Biochemist: What are we starting from?

Structural biologist: A 77-residue minibinder against a YCII-related domain-containing protein from Pseudocercospora. All structures and outcomes here are computed, not measured, with each effect judged by comparing predicted interfaces.

Biochemist: The target sequence is MSESNTWLVQVTANPEKYDVIRTHGKAHLEYNKSLVDSGILILGGPTLVRQPDPNAGKGLEVAGYFAVLRVETEHQARKAISENPFSQHGLWDYESAFVAPFRCTMSSGGN

The starting binder is SSSTELVEVEVEVEDEDGGPPVPLTVWADIPPDQEDAFRELLLELVRGYSREEREALRDNIFAQEELAMRVLRRLRQ

Here is the predicted structure of the unmutated complex.
Amino acid sequence: MSESNTWLVQVTANPEKYDVIRTHGKAHLEYNKSLVDSGILILGGPTLVRQPDPNAGKGLEVAGYFAVLRVETEHQARKAISENPFSQHGLWDYESAFVAPFRCTMSSGGN
Amino acid sequence: SSSTELVEVEVEVEDEDGGPPVPLTVWADIPPDQEDAFRELLLELVRGYSREEREALRDNIFAQEELAMRVLRRLRQ
Repeated sequence: MSESNTWLVQVTANPEKYDVIRTHGKAHLEYNKSLVDSGILILGGPTLVRQPDPNAGKGLEVAGYFAVLRVETEHQARKAISENPFSQHGLWDYESAFVAPFRCTMSSGGN
Repeated sequence: SSSTELVEVEVEVEDEDGGPPVPLTVWADIPPDQEDAFRELLLELVRGYSREEREALRDNIFAQEELAMRVLRRLRQ
């Protein structure tokens, strides 16, 4: 496996569109799964307004999304984000996404 | 790796207020030999949830993904 281009991507979510998480959540998961299976999506998850309080029973207060993508160009990284159902249905402000070249030089396995 | 679909896992949780059981659906990439164990752990975890927690989970796929990841981590230990 040779080294390949990776990109850090961060988008913000429009709080007026949070119902899109409910109405298009399955489509979002399916889209991300396809990117995982093709080797494009390396890491992804929502960014939050604050860490959840485990004692309060509240769900996740989504602020946006963070991803690491393996594609050749910045344009391809921006295209991959723009085609996500959450971008297509107005939850993510993909036009203002932060996109930067990235290399992961340290990580842990979790737990 | 294989061409894959997310696995849909549905469990029903008793409503503490006496209403009908509340279905919870989680979509995850679950190894085939772990699906039953996944379902058992998921049900055990959500049995302790409040009604508000179950409703929040139902409405937010990111919360569902986080729960699924927690279950999978426990299975992989």

How does it sit?

Structural biologist: The binder's third helix lays Ile61 and Glu65 against target Leu29, and Phe62 in a largely hydrophobic pocket. Its strands bring Leu6, Trp27 and Asp29 to the target helix carrying Lys26, Leu29 and Lys33, and its Thr4 hydrogen-bonds to target Asp37. Binder Glu53 and Asn60 meet a target loop at Gly57 and Leu60. Each mutant is compared with the best design so far, the template.

Biochemist: What does Glu52Val do in the binder's second helix?

Structural biologist: Glu52 has no steady partner on the target, and computed binding is essentially unchanged. The valine reaches target Gly57, apparently too small a contact to matter. The template stays.

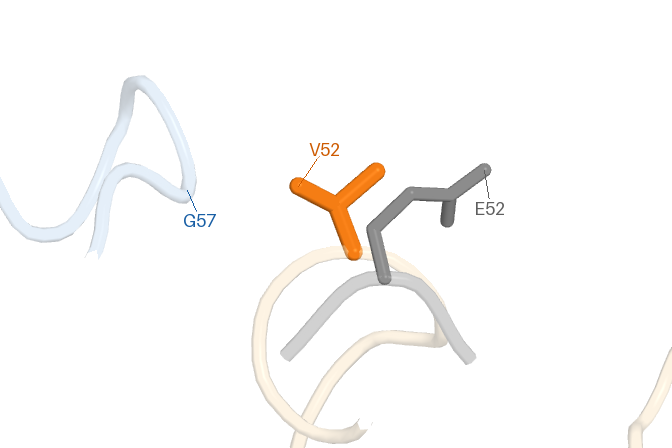
Glu52Val near target Gly57, with the old side chain gray, the new one orange and target residues blue. Here and below, any dashes link polar atoms that lie close in one sampled model; a bond that most other predictions lack is treated as absent in the text.

Biochemist: And Ile61Val with Ala63Met, in the third helix?

Structural biologist: Ile61 rests against target Gly25, Leu29 and Phe86, while Ala63 only grazes target Leu60. Computed binding goes up, and this mutant becomes the template. Valine keeps the same partners, and methionine lies along target Gly59 and Leu60. Its longer reach plausibly covers more of that loop, though this pair alone cannot assign the credit.

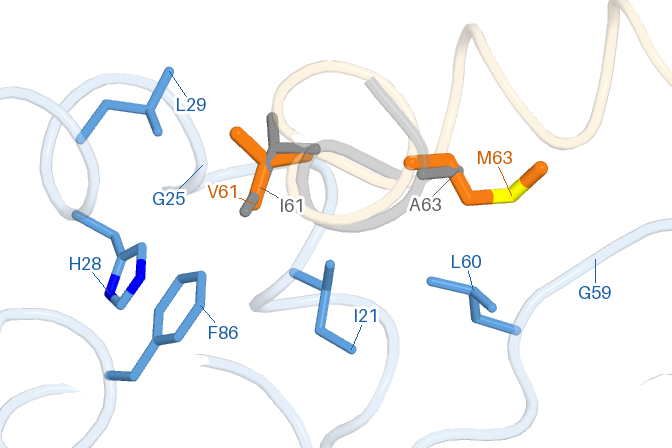
Ile61Val and Ala63Met with target Gly25, Leu29, Gly59, Leu60 and Phe86.

Biochemist: What about Asn60Asp, in the loop before that helix?

Structural biologist: In this template, Asn60 lightly brushes target Ile21, Leu60 and Val62. The mutant ranks lower. Aspartate makes only faint contact with target Ile21, Gly59 and Leu60, and a charge probably suits these nonpolar neighbours less than a neutral amide does.

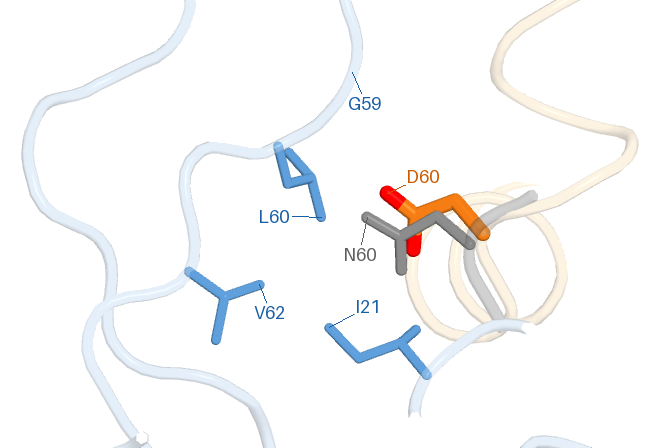
Asn60Asp with target Ile21, Gly59, Leu60 and Val62.

Biochemist: Suppose Thr4His comes with Asn60Trp?

Structural biologist: Thr4, near the binder's N-terminus, currently has no steady contact, and Asn60 has those same light ones. Computed binding goes down sharply. Histidine skims target Lys33, tryptophan leans on target Tyr18 and Ile21, and binder Asp59 loses target Arg22. The bulky ring may displace the binder's loop, but either substitution could contribute.

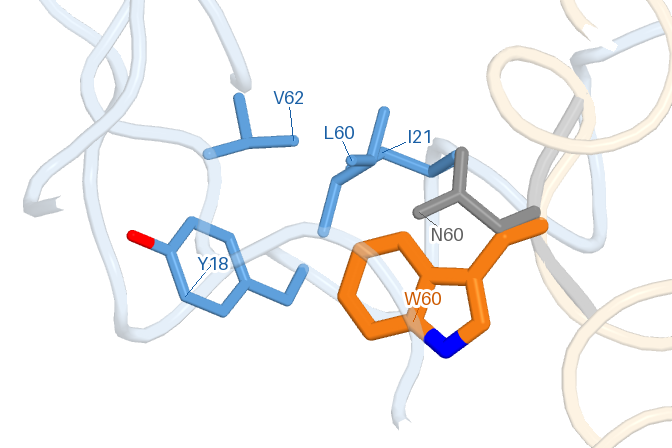
Asn60Trp with target Tyr18, Ile21, Leu60 and Val62.

Biochemist: How does Val61Lys fare?

Structural biologist: Binder Val61 sits against target Gly25, Leu29 and Phe86. Lysine is expected to hurt badly. It keeps the glycine and leucine but loses the phenylalanine, and burying a positive charge in this nonpolar patch is probably costly.

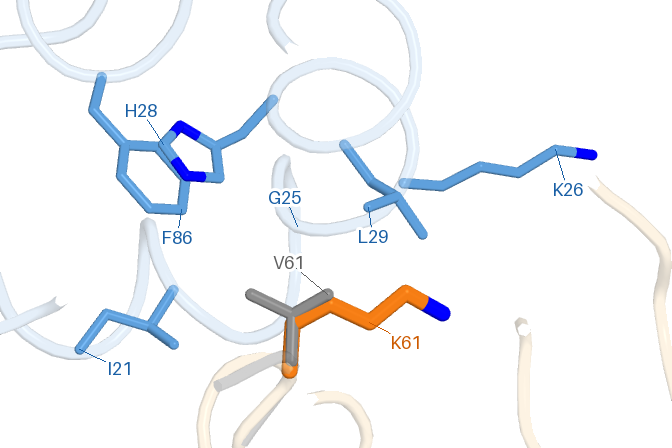
Val61Lys with target Gly25, Leu29 and Phe86.

Biochemist: And Glu53Asp, in the second helix?

Structural biologist: Glu53 has no lasting target contact in this template. The mutant ranks higher and is carried forward. Aspartate nestles against target Gly57 and Lys58, forming a salt bridge with the lysine and a hydrogen bond to its backbone. Binder Tyr49 also gains contact with that lysine. The shorter side chain seems to hold the same charge in a better place.

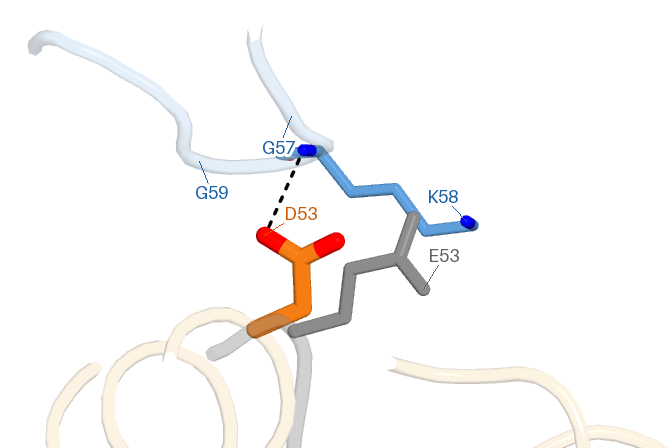
Glu53Asp with target Gly57, Lys58 and Gly59.

Biochemist: What happens with Ser3Asp?

Structural biologist: Binder Ser3 just grazes target Lys33 and Asp37. Computed binding goes up, making this the new template. The aspartate has no steady partner itself, but the backbone of binder Ser1 now hydrogen-bonds to target Lys33 and Asp37, and binder Thr4 to that lysine. Meanwhile binder Leu6 loses target Lys33, and binder Val61 loses target Phe86. The benefit looks indirect, perhaps through a repositioned N-terminus.

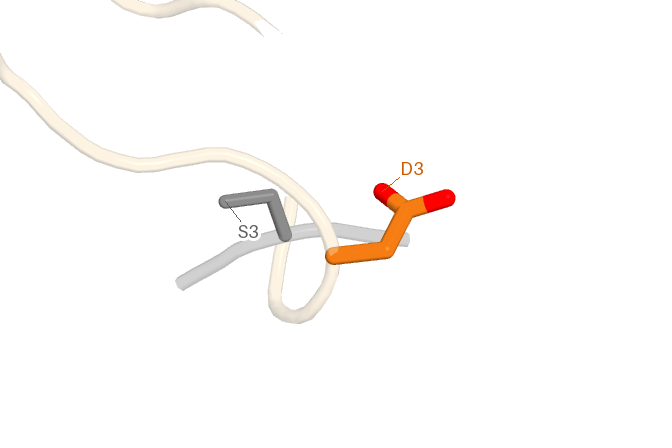
Ser3Asp, with no target residue close enough to be drawn.

Biochemist: Take Phe62Ile together with Met63Leu.

Structural biologist: Phe62 fills the pocket of target Ile21, His28, Pro46, Val62, Tyr65 and Phe86, while Met63 runs along target Lys58, Gly59 and Leu60. The pair ranks lower. Isoleucine misses target His28 and Tyr65, and leucine misses target Lys58. Binder Glu66 gains target Leu60, but binder Asn60 loses target Ile21. Both branched replacements may lack reach, though their effects aren't separated.

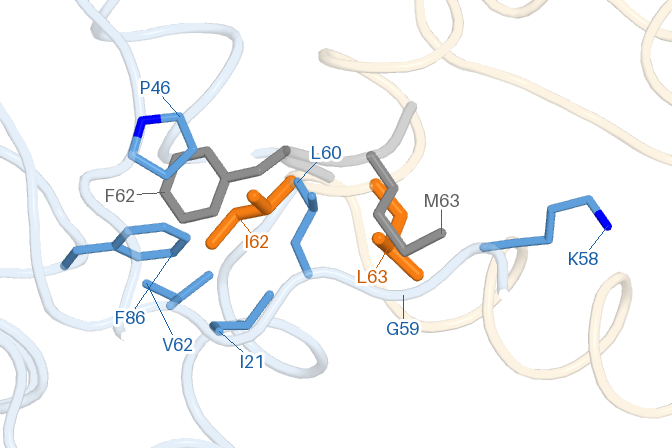
Phe62Ile and Met63Leu with target Ile21, Pro46, Lys58, Leu60, Val62 and Phe86.

Biochemist: What about the charge reversal Glu65Lys?

Structural biologist: Binder Glu65 lies against target Leu29. Computed binding goes down steeply. Lysine keeps that contact, but binder Asp29 loses its salt bridge with target Lys33, and binder Ser1 its hydrogen bond to target Asp37. A positive charge probably disturbs the pairing along this lysine-bearing target helix.

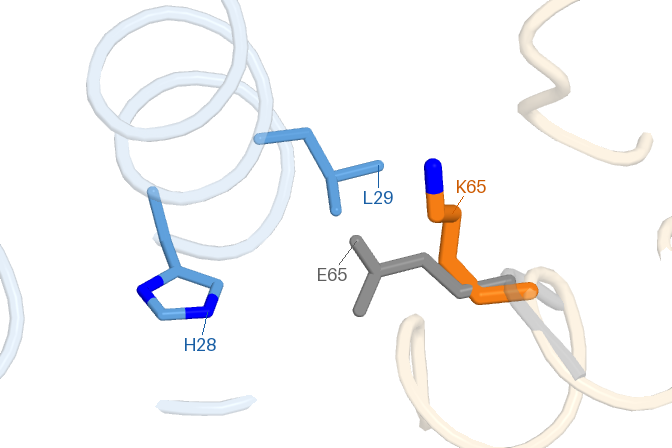
Glu65Lys with target His28 and Leu29.

Biochemist: And Met63Ala, restoring the starting residue?

Structural biologist: Met63 spans target Lys58, Gly59 and Leu60, and trimming it is expected to hurt. Alanine retains only the leucine. This isolates position 63 and suggests that methionine's coverage of the loop contributed to the earlier paired gain. Whether Ile61Val also helps remains unknown.

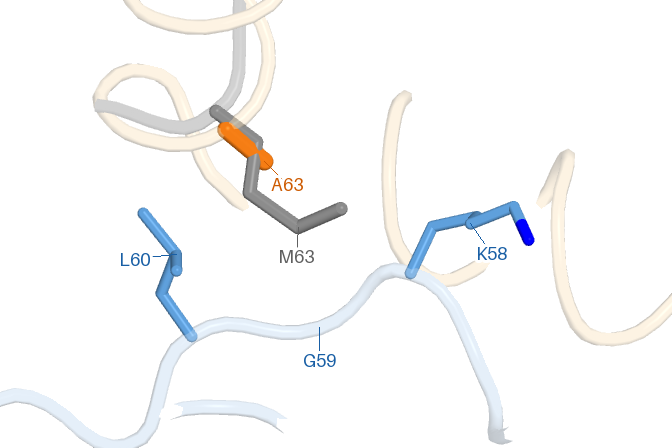
Met63Ala with target Lys58, Gly59 and Leu60.

Biochemist: What does Ser2Tyr do?

Structural biologist: Binder Ser2 has only a glancing contact with target Asp37. The mutant ranks about level, so the template stays. Tyrosine makes the same faint contact, suggesting that its ring finds no useful surface.

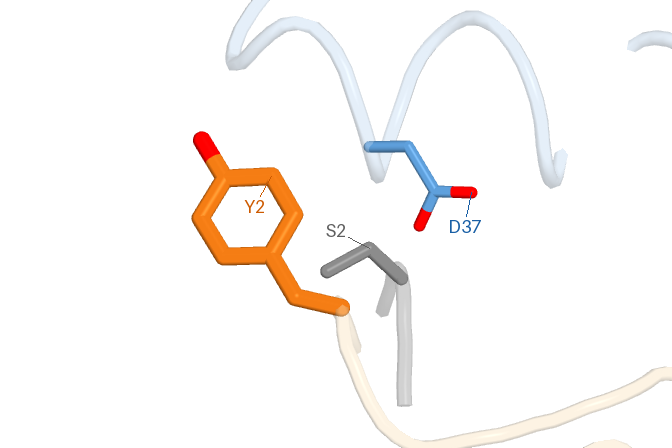
Ser2Tyr with target Asp37.

Biochemist: How about Asp29His with Glu66Leu?

Structural biologist: Asp29, on the binder's second strand, forms the salt bridge with target Lys33, and Glu66, in the third helix, skims target Leu60. Computed binding goes down. Histidine touches target Leu29 and Lys33 without a salt bridge, and the new leucine settles against target Leu60. Binder Leu6 and Val61 gain contacts, but binder Thr4 loses its hydrogen bonds to target Lys33. Losing the charge pair is a plausible cause, though it isn't tested alone.

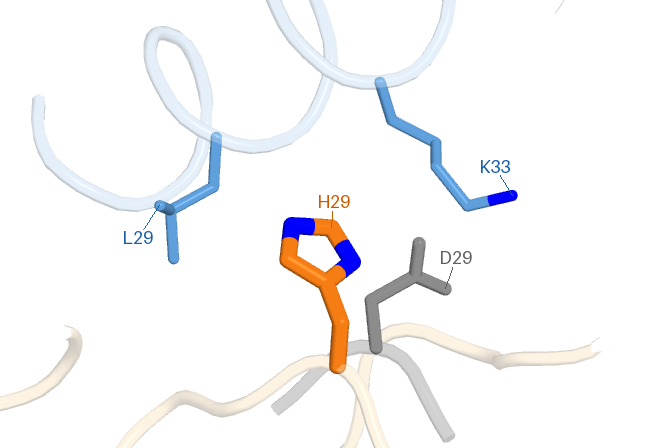
Asp29His with target Leu29 and Lys33.

Biochemist: And Asp59Val with Phe62Met?

Structural biologist: Binder Asp59, in a loop, lies against target Arg22, and Phe62 occupies the pocket. This mutant ranks far lower. Valine still touches the arginine but offers no opposite charge, while methionine loses target Ile21, His28 and Tyr65. Either loss could matter.

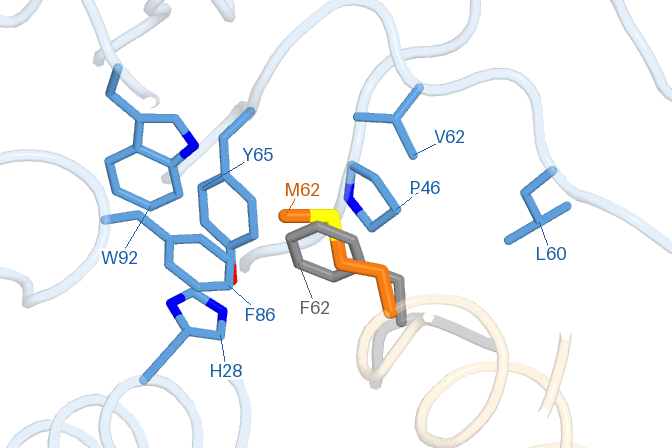
Phe62Met with target His28, Pro46, Val62, Tyr65 and Phe86.

Biochemist: What of Ala56Gln with Asn60Leu?

Structural biologist: Ala56, in the second helix, brushes target Gly59, and Asn60 now rests against target Ile21. The pair is expected to hurt greatly. Glutamine skims target Gly59 and Leu60, and leucine contacts target Ile21 and Leu60. Some contacts appear elsewhere, while binder Ser1 loses its hydrogen bonds. The local contacts don't explain so large a drop, and neither substitution can be singled out.

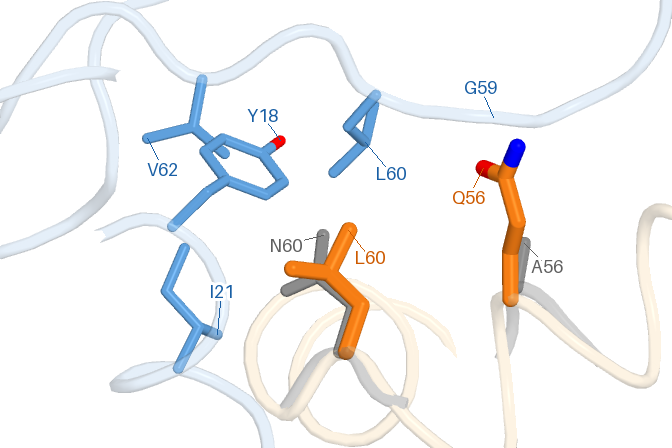
Asn60Leu and Ala56Gln with target Ile21, Gly59 and Leu60.

Biochemist: What does Phe62Met do by itself?

Structural biologist: It removes the ring from the pocket between target Ile21, His28 and their neighbours. Computed binding goes down, though less than with Asp59Val alongside, which hints that the valine carries its own cost. Methionine keeps most of the pocket but misses target His28. A flexible chain probably fills this space less well than a flat ring.

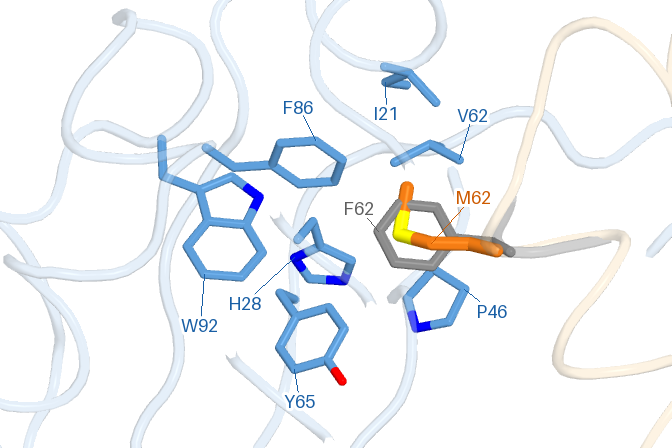
Phe62Met with target Ile21, His28, Pro46, Val62, Tyr65 and Phe86.

Biochemist: And Leu6Phe with Phe62Trp?

Structural biologist: Leu6, on the first strand, meets target Leu29 and Glu30, and Phe62 has its usual pocket. The mutant ranks much lower. Phenylalanine keeps the leucine's partners, while tryptophan keeps the whole pocket, adds target Trp92 and hydrogen-bonds to target His28. However, binder Tyr49 loses target Lys58, and binder Asp53 loses its hydrogen bond to that residue's backbone. Extra bulk at either position may shift the binder at the expense of contacts elsewhere.

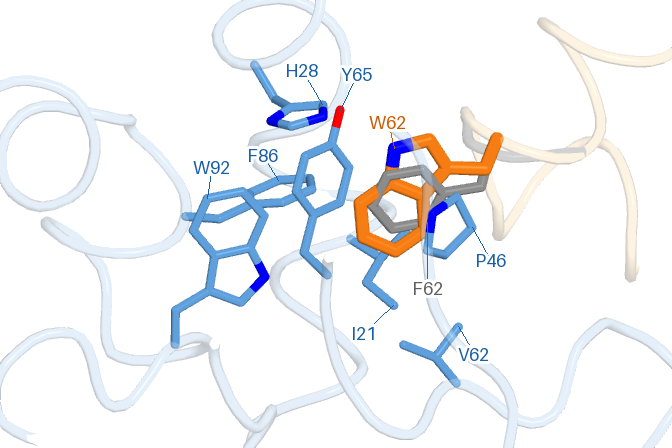
Phe62Trp with target Ile21, His28, Tyr65, Phe86 and Trp92.

Biochemist: What about Asn60Ser?

Structural biologist: Binder Asn60 lies against target Ile21. With serine, computed binding goes down a long way. It hardly reaches the isoleucine, and binder Ser1 and Tyr49 lose their contacts, although binder Leu6 and Val61 gain some. Since every mutant replacing Asn60 ranks lower, asparagine's particular size and neutral amide may set the shape of this loop.

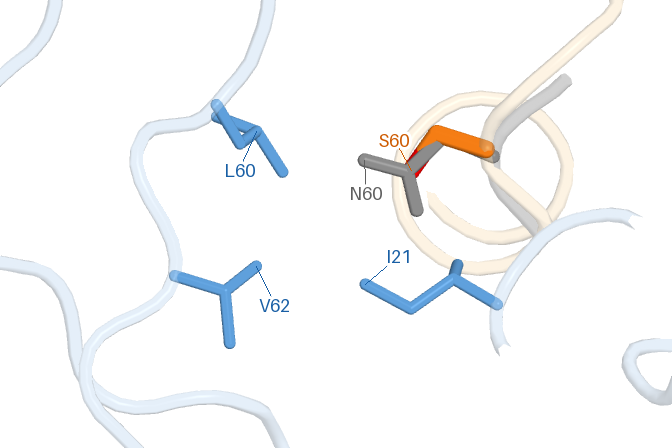
Asn60Ser with target Ile21, Leu60 and Val62.

Biochemist: And Thr4Ser?

Structural biologist: Binder Thr4 hydrogen-bonds to target Lys33 through both backbone and side chain. The substitution is expected to hurt. Serine only brushes target Lys33 and Asp37, and binder Ser1 loses its hydrogen bonds too. The hydroxyl remains, so threonine's branching probably helps hold the N-terminus in position.

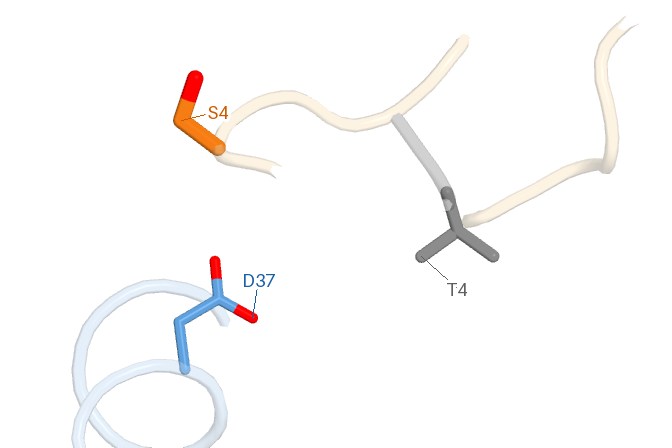
Thr4Ser near target Asp37, with the old binder laid onto the new pose.

Biochemist: How does Tyr49Arg fare?

Structural biologist: Tyr49, in a binder loop, leans against target Lys58. The mutant ranks lower. Arginine finds no steady partner, and binder Ser1 again loses its hydrogen bonds. The ring likely gives the lysine a surface to lie on, whereas arginine would repel it.

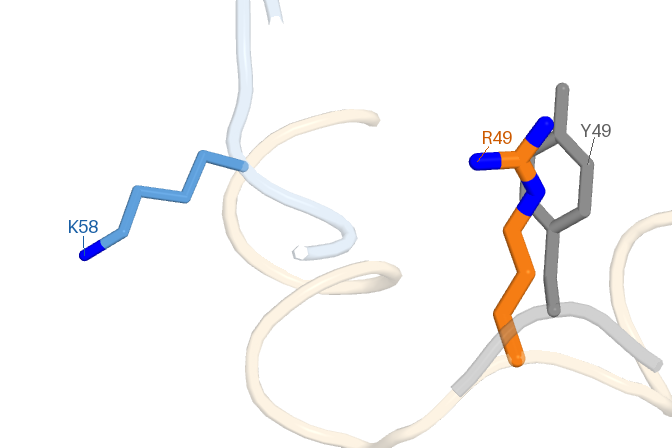
Tyr49Arg with target Lys58.

Biochemist: Which design comes out best overall?

Structural biologist: The template carrying Ser3Asp, Glu53Asp, Ile61Val and Ala63Met. It ranks far higher than the start, and its interface is confidently predicted.

Its sequence is SSDTELVEVEVEVEDEDGGPPVPLTVWADIPPDQEDAFRELLLELVRGYSREDREALRDNVFMQEELAMRVLRRLRQ

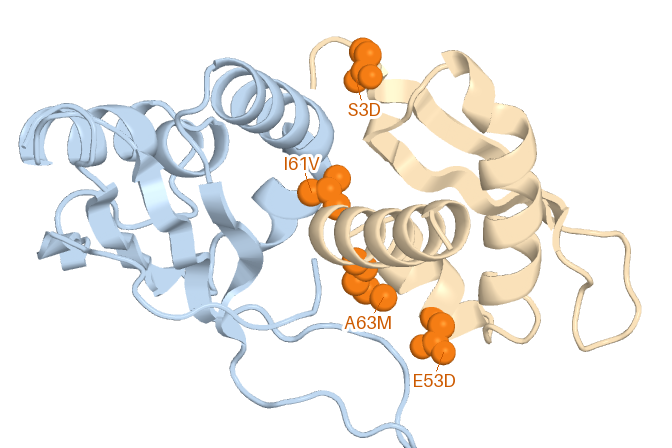
The whole final complex, target pale blue and binder pale orange, with side chains that differ from the start as orange spheres.

Biochemist: So what does this target want from a binder?

Structural biologist: At the centre, the predictions favor phenylalanine at binder position 62, in the pocket lined by target Ile21, His28, Pro46, Val62, Tyr65 and Phe86. They favor a compact nonpolar residue at binder 61 against target Gly25 and Leu29, and asparagine at binder 60 beside target Ile21.

The target loop around Lys58 is best served in the predictions by binder Met63 for reach, Asp53 for a salt bridge and Tyr49 for a flat surface. Along the target's helical face, they favor keeping the binder's acidic Asp29, Glu65 and probably Asp59, with Leu6 and Trp27 against target Leu29. Binder Asp3 and Thr4 appear to support the N-terminal hydrogen bonds to target Lys33 and Asp37.

They disfavor positive charges at binder 49, 61 and 65, shortening Met63, and replacing Thr4, Asn60 or Phe62. Binder positions 2 and 52 tolerate the substitutions tried, and an added contact alone is no guarantee of better computed binding.